The binder covers a long, mostly helical surface of the target, a DUF4351 domain-containing protein from the Cyanobacteriota/Melainabacteria group. Aromatic and aliphatic side chains line this surface, with charged and polar ones among them. The binder is a 66-residue miniprotein of two helices joined by a loop. All structures and binding outcomes here come from computed models of the complex, not from measurement.

Target sequence: MATLKINPAKMKLIAGFVDVYLRLNAEEEILFKADIAQLEPEKEAVVMDIVTSWMEEGLRQGLQQGLQQGELAIVQLLLTQRIGTIPPELQEIVSQLSLAQLENLAKALLNFSSTEDLRNWLQQI

Starting binder: SKLTKEFEKFLKGIRKKIRKLVKEAIKEKMSVEEIKKVFEELGKEFQEETAKFIEAMEKEAEKENQ

Modelled complex:
């Protein structure tokens, strides 16, 4: 496999981080709101907007990493089942695909019958 | 896990800094623009530490995969 180890335990740990992050951020958001309520309403609204954006961005980054790694592992398994061992240079390209590209590849690979189908598909994106 | 507890401690530290900044904003009668600036600077610290924590979790997962 690529430089990342594909392992259900790794997926579980990442999913656990996302779950804990969501729970902790919901709790802290309530406490932040209580802390900032002492400000005038206009100032309170500005601070709350800024704090919410920090938490949403952190969640998005963690979730995006977890989903991309999970989607990659599934796509690599399906590719191996469909066309066998994947040449290292194609494996490297697949490992760098975005979440949206991996979802498209997962749909397309159902019609693959050879490594050349994968090579041609990757050249079209 | 130990990393999860460390991140929880970090979030509580951020909350304390927010509380301190709110007290200062009231005492100094800070403008909306001044408040935006100081909170955006704190947000930079928050984002940097969250990114480091995500990287640490990923590296820990790789170690446990052998």
């Amino acid at each position: 496999m690529a430089t990342l180890k594909i392992n259900p335990a790794k997926m579980k740990l990442i999913a656990g981080f996302v779950d804990v992050y969501l729970r902790l951020n919901a709790e802290e958001e309530i406490l932040f709101k209580a802390d900032i309520a002492q400000l005038e309403p206009e100032k309170e609204a500005v601070v709350m907007d800024i704090v919410t954006s920090w938490m949403e961005e952190g969640l998005r980054q963690g979730l995006q990493q977890g989903l991309q790694q999970g989607e990659l592992a599934i796509v690599q398994l399906l590719l191996t089942q469909r066309i066998g061992t994947i040449p290292p240079e194609l494996q490297e390209i697949v490992s760098q695909l975005s979440l949206a590209q991996l979802e498209n590849l997962a749909k397309a690979l159902l019609n693959f019958s050879s490594t050349e189908d994968l090579r041609n598909w990757l050249q079209q994106i | 896990s130990k990393l999860t507890k460390e991140f929880e401690k970090f979030l509580k530290g951020i909350r304390k800094k927010i509380r301190k900044l709110v007290k200062e904003a009231i005492k100094e009668k800070m403008s909306v623009e001044e408040i935006k600036k100081v909170f955006e600077e704190l947000g930079k610290e928050f984002q940097e530490e969250t990114a480091k924590f995500i990287e640490a979790m990923e590296k820990e997962a790789e170690k446990e995969n052998q």

Each variant carries one or more swaps in the binder and is compared with the template, the best design up to that point.

V22M alters a residue of the binder's first helix that rests against target I36 and L39. Taken on its own, it is predicted to disfavor binding strongly. The complex can no longer be modelled with confidence, so the new contacts are unknown. The longer methionine may not fit a space that suits valine.

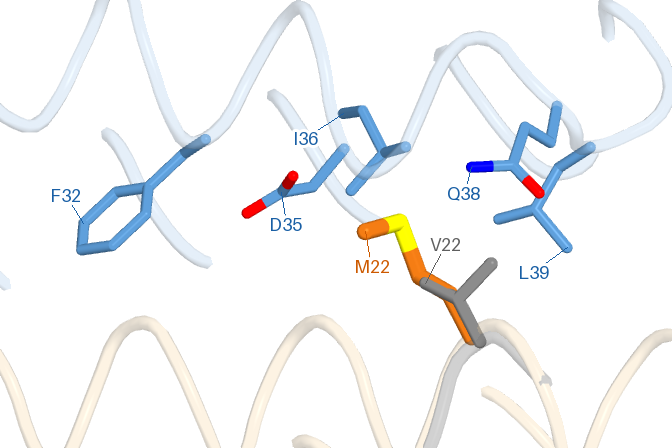
V22M laid onto the template's pose near target F32, I36 and L39, with the old side chain gray, the new one orange and target residues blue. Each close-up shows one of several predicted models, with close polar atoms joined by dashes; some don't hold up in repeat predictions, and the text doesn't count them.

I26K changes a residue late in the first helix that lies against target Q38. The computed result is tighter binding, and the variant becomes the template. The lysine keeps the Q38 contact, while binder I18 gains target I36 and binder E58 gains target Q69. A flexible chain with a charged tip plausibly suits a polar neighbor better than isoleucine does.

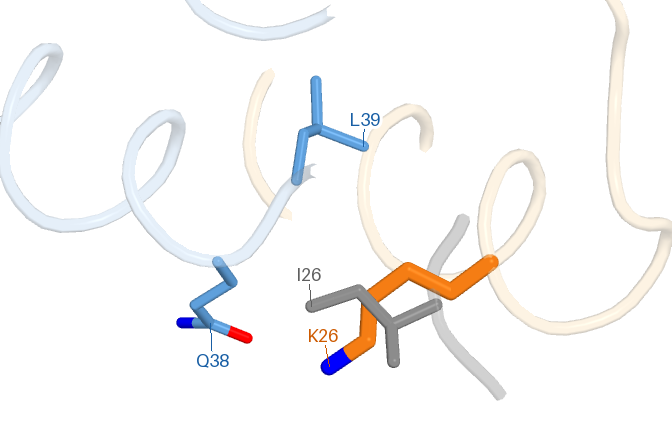
I26K beside target Q38 and L39.

R15K+E62Y alters both helices. Binder R15 contacts target L31 and F32 and forms a salt bridge with D35, while binder E62 hydrogen-bonds to target Q69. The expected effect is that binding gets much weaker. No reliable pose emerges. Either swap could disturb a polar link, and their effects cannot be separated.

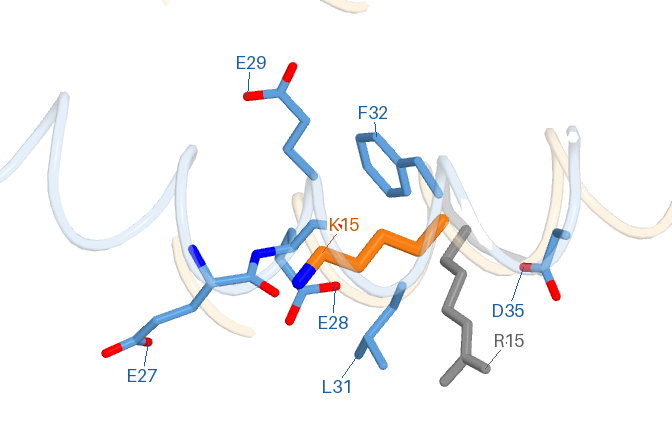
R15K laid onto the template's pose near target L31, F32 and D35.

M57F replaces a second-helix methionine that only grazes target L13, G16 and F17. Built from the template, this variant is predicted to be by far the weaker binder. The ring settles against L13 and F17, but contacts change well beyond it: binder R15 pairs with target E28, while binder L11, I18 and T50 lose target E28, I36 and Y21, respectively. The cost may lie in this wider rearrangement more than in the ring itself.

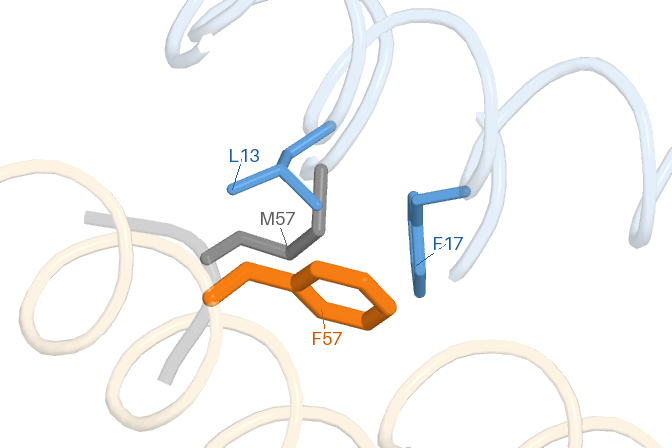
M57F near target L13 and F17, with the old binder laid onto the new pose.

Q47S+I54Q changes two second-helix residues. Binder Q47 hydrogen-bonds to the backbone of target W54, and binder I54 contacts target F17, Q61, G62 and Q65. With both swaps, binding drops sharply in the model, and the binder finds no dependable placement. Serine may be too short for the hydrogen bond, and glutamine puts a polar group by an aromatic ring, but neither is tested alone.

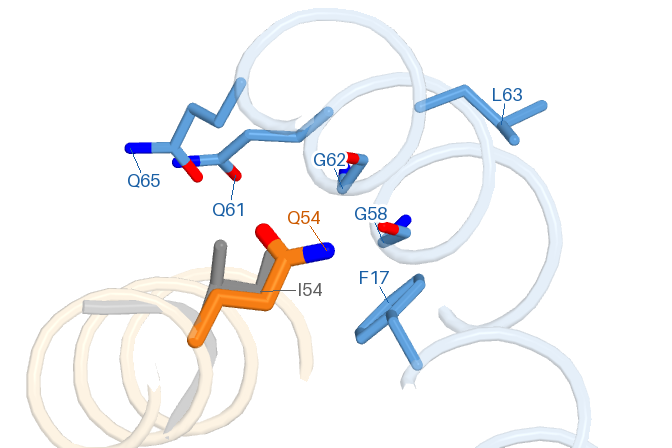
I54Q laid onto the template's pose near target F17, Q61, G62 and Q65.

R15W replaces the first-helix arginine that contacts target L31 and F32 and pairs with D35. The sequence containing it is predicted to bind more tightly and becomes the template. The pose shifts, and the tryptophan hydrogen-bonds to target N25 while lying against E28, E29, F32, V51 and M55. Binder F7, E8 and L11 gain target F17, V20 and Y21, respectively, although some other contacts lapse. A broad ring with a hydrogen-bond donor seems well matched to this partly nonpolar site, enough to outweigh the lost salt bridge.

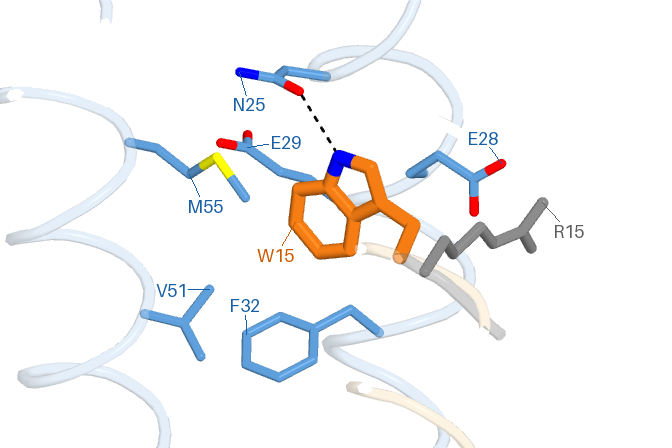
R15W among target N25, E28, F32, V51 and M55, with the old binder laid onto the new pose.

V32H alters a residue early in the second helix that touches target E42. On its own, it appears to disfavor binding in the model. The histidine contacts target V46 instead, and binder K36 moves from V46 to target I50. A bulkier, more polar ring may fit this end of the interface less well.

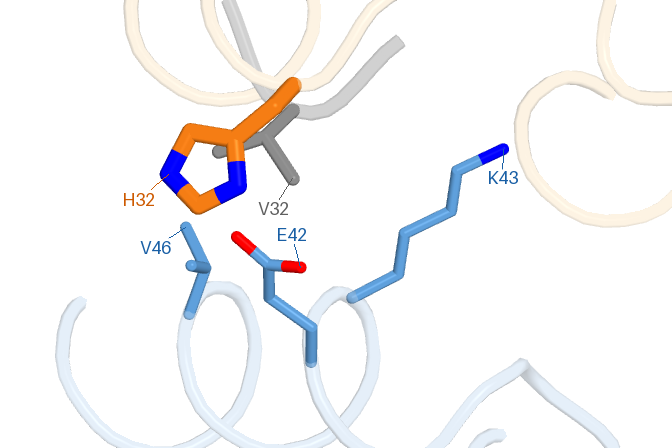
V32H near target E42, K43 and V46.

M57F is next made in the W15 template, where the methionine lies against target L13 and F17. Computed binding is essentially unaltered, and the template stays. The ring contacts F17, and binder F7 gains target V20. The earlier penalty therefore seems to depend on the surrounding sequence and pose.

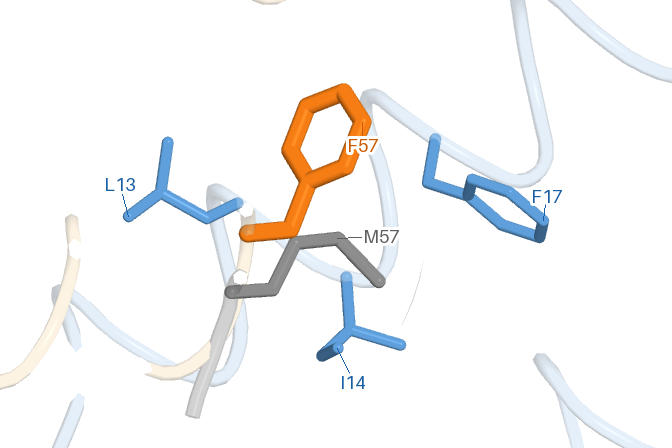
M57F beside target L13, I14 and F17.

I14L+A25L changes two first-helix residues: I14 has no steady partner, and A25 just brushes target L39. The predicted effect is weaker binding. Binder L14 grazes target M55 and binder L25 meets target L39, but binder V22 loses L39, and binder R19 trades its salt bridge with target D35 for one with E28. The added bulk may displace useful contacts, though neither swap can be singled out.

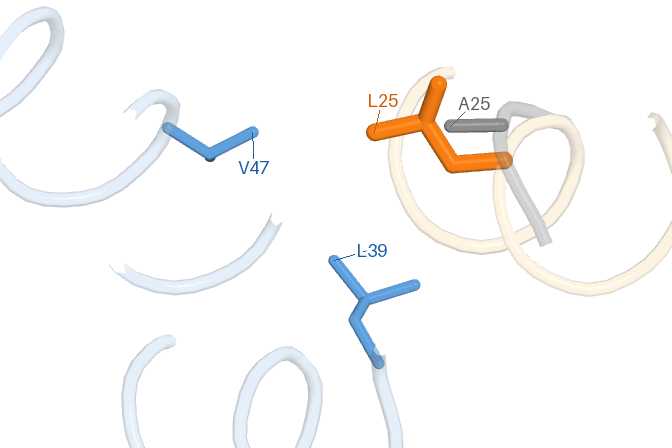
A25L near target L39 and V47.

M57F+E64A alters the methionine against target L13 and F17 and a second-helix glutamate that scarcely reaches target A9. The variant is predicted to be neither stronger nor weaker than the template and is not kept. Both new side chains keep the old partners, which is consistent with the unchanged outcome.

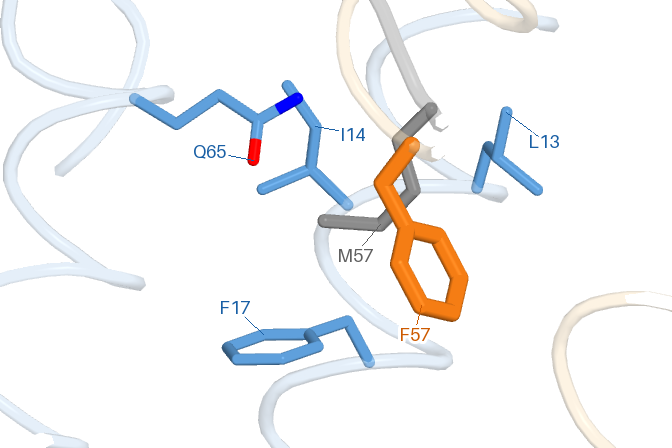
M57F, from the M57F+E64A variant, near target L13 and F17.

T50L replaces a second-helix threonine that rests on target F17. Binding rises in the model, and this variant becomes the template. The leucine makes only light contact with target F17, G58 and Q61, and binder Q47 gains a hydrogen bond to Q61. A nonpolar side chain may suit the ring and the exposed helix surface at glycine, but such faint contacts do not fully explain the gain.

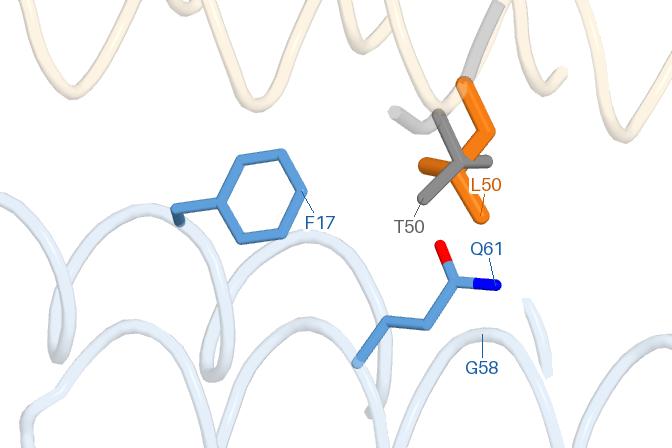
T50L beside target F17, G58 and Q61.

M57F is now made alongside L50, with the methionine still against target L13 and F17. The sequence containing it is expected to bind about as tightly and is set aside. The ring contacts F17, and binder I54 gains target F17 and G62, while binder Q47 loses its bond to target Q61. These changes may offset one another.

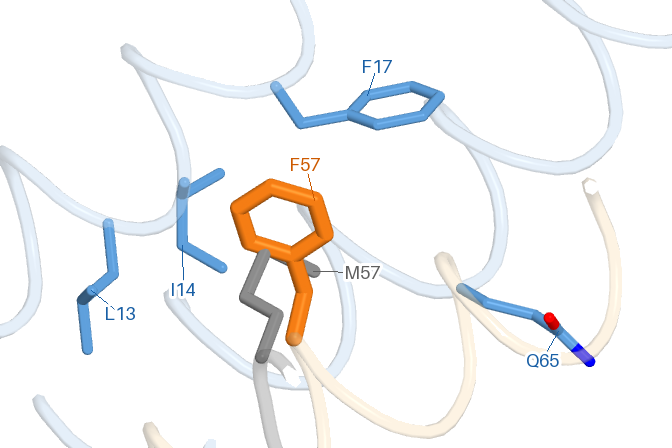
M57F in the L50 template, near target L13 and F17.

F39V alters a second-helix residue that spans target V47, I50, V51 and W54. Taken alone, it is predicted to disfavor binding. Valine reaches only I50 and W54, probably leaving part of this hydrophobic patch unfilled. Farther away, binder E58 gains a hydrogen bond to target Q65, and binder N65 loses one to target N7.

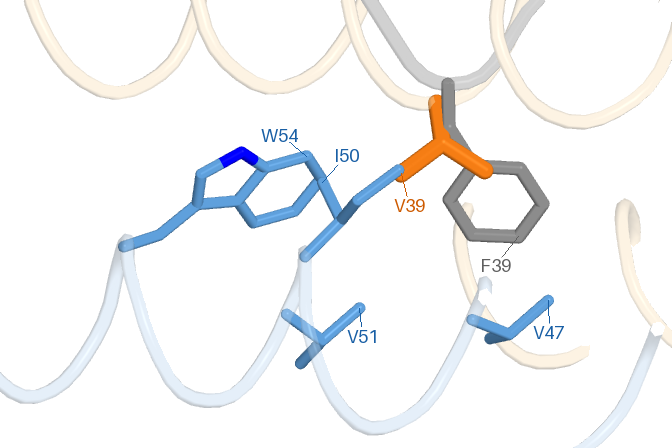
F39V beside target V47, I50, V51 and W54.

T4E changes a residue at the start of the first helix that skims target V20. Computed binding is about the same, so the template stands. The glutamate touches target G16, and binder E64 gains target A9. The new charge finds no salt bridge, and this peripheral position probably contributes little.

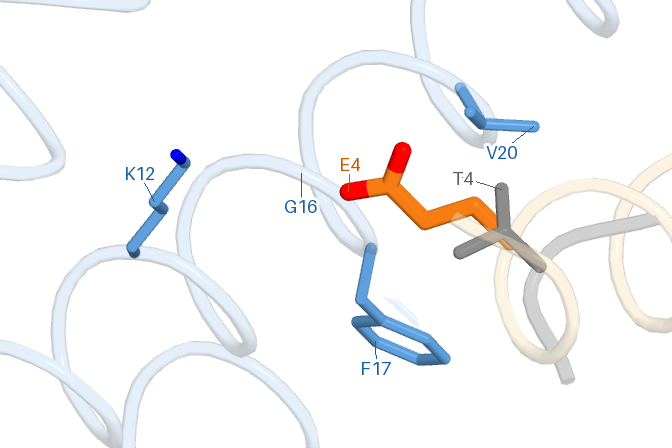
T4E near target G16, F17 and V20.

Q47F+I54L alters binder Q47, which hydrogen-bonds to target Q61, and binder I54, which contacts target Q61 and Q65. The expected effect is that binding gets stronger, and both swaps enter the template. The phenylalanine lies against target W54 and E57. The leucine contacts target F17, Q61, G62 and Q65, with a backbone hydrogen bond to Q65. Together with the result for Q47S+I54Q, this suggests a preference for nonpolar bulk here, although neither swap can be credited alone.

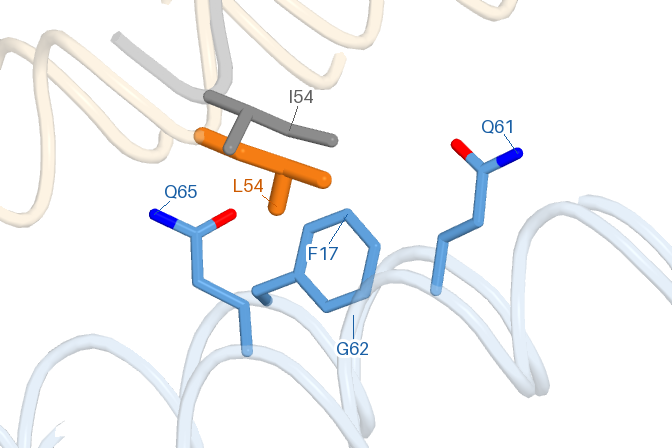
I54L among target F17, Q61, G62 and Q65.

K36F+N65A changes two second-helix residues, which touch target V46 and N7, respectively. The variant is modelled as neither stronger nor weaker and is not carried forward. The phenylalanine covers target V46 and I50, while the alanine all but leaves N7. A gain and a loss may cancel, or both may be unimportant.

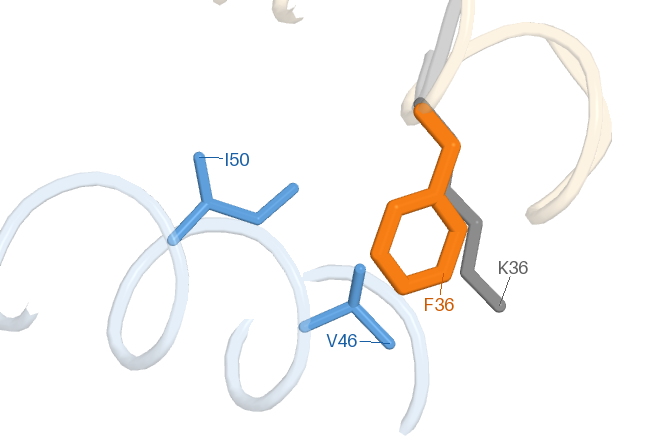
K36F beside target V46 and I50.

F46L+A61L alters second-helix residues that rest on target W54 and K10, respectively. Modelled binding drops, and the template is retained. Binder L46 still meets target W54, and binder L61 reaches target K10, L13, I14 and Q69, but binder L50 loses target G58 and binder N65 loses target N7. The loss of aromatic contact at position 46, crowding at position 61, or both could be responsible.

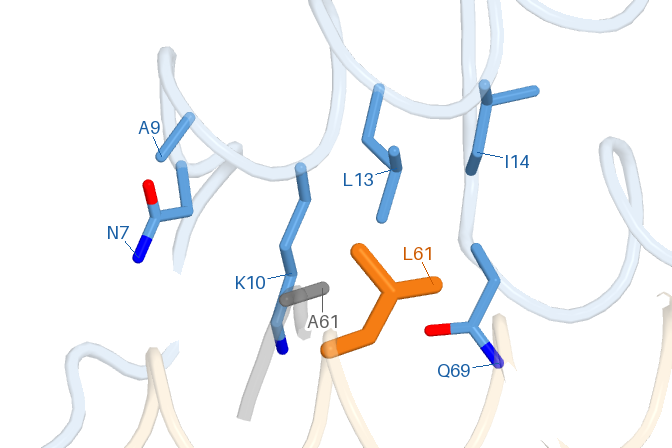
A61L near target N7, K10, L13, I14 and Q69.

W15N replaces the tryptophan that hydrogen-bonds to target N25 and contacts E28, F32, V51 and M55. The sequence containing it is predicted to bind far more loosely. Asparagine touches only E28, and binder F7 loses target V20. A short polar side chain apparently cannot fill the site or reach N25.

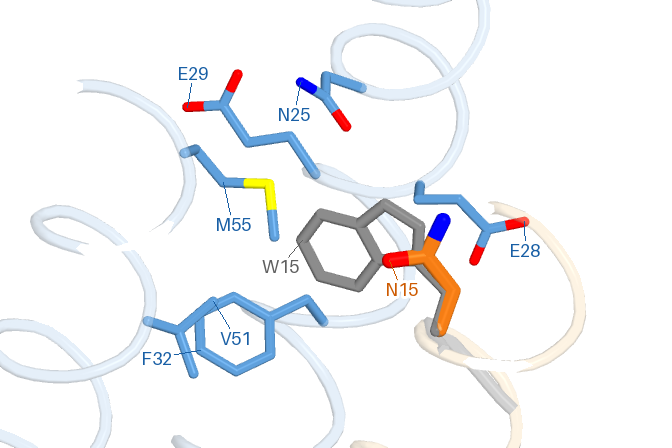
W15N near target N25, E28, F32, V51 and M55.

L11F changes a first-helix residue lying on target Y21 and L24. By itself, it appears to be binding-neutral in the model and is not adopted. The ring keeps both partners and adds target N25 and M55. The contacts do not explain why this extra reach brings no benefit.

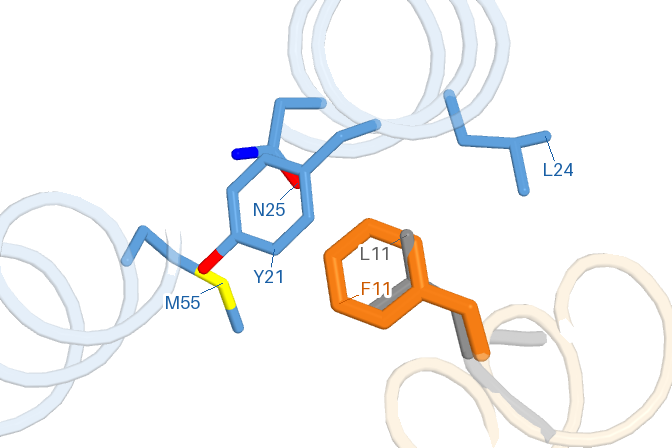
L11F among target Y21, L24, N25 and M55.

The best design overall carries R15W+I26K+Q47F+T50L+I54L. It is predicted to bind far better than the starting binder, with a confidently modelled interface.

Final binder: SKLTKEFEKFLKGIWKKIRKLVKEAKKEKMSVEEIKKVFEELGKEFFEELAKFLEAMEKEAEKENQ

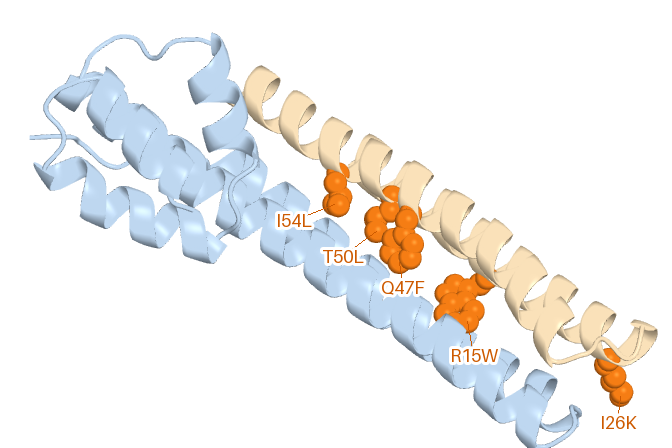
The whole final complex, with the target pale blue, the binder pale orange and side chains that differ from the start as orange spheres.

For this target, the predictions favor a large aromatic at binder position 15, where tryptophan covers target F32, V51 and M55 and hydrogen-bonds to N25. They also favor phenylalanine at binder position 39, against target V47, I50, V51 and W54. Binder I18, L42, F46 and F47 complete the nonpolar cover of target W54, and leucines at binder positions 50 and 54 suit target F17 and the helix surface around G58 and G62. The evidence for F46, F47 and L54 comes only from paired swaps. Among polar contacts, lysine at binder position 26 is favored beside target Q38, and binder R19 retains its salt bridge with target D35.

The models argue against shrinking binder residues 15 or 39, and against replacing the compact valines at 22 and 32 with methionine and histidine, respectively. Paired swaps also suggest caution with polar residues at 54 and added bulk at 25 or 61. Phenylalanine at 11 or 57 brings no predicted gain, and at 57 it is costly in one template, so a larger side chain or a wider set of contacts is not enough in itself.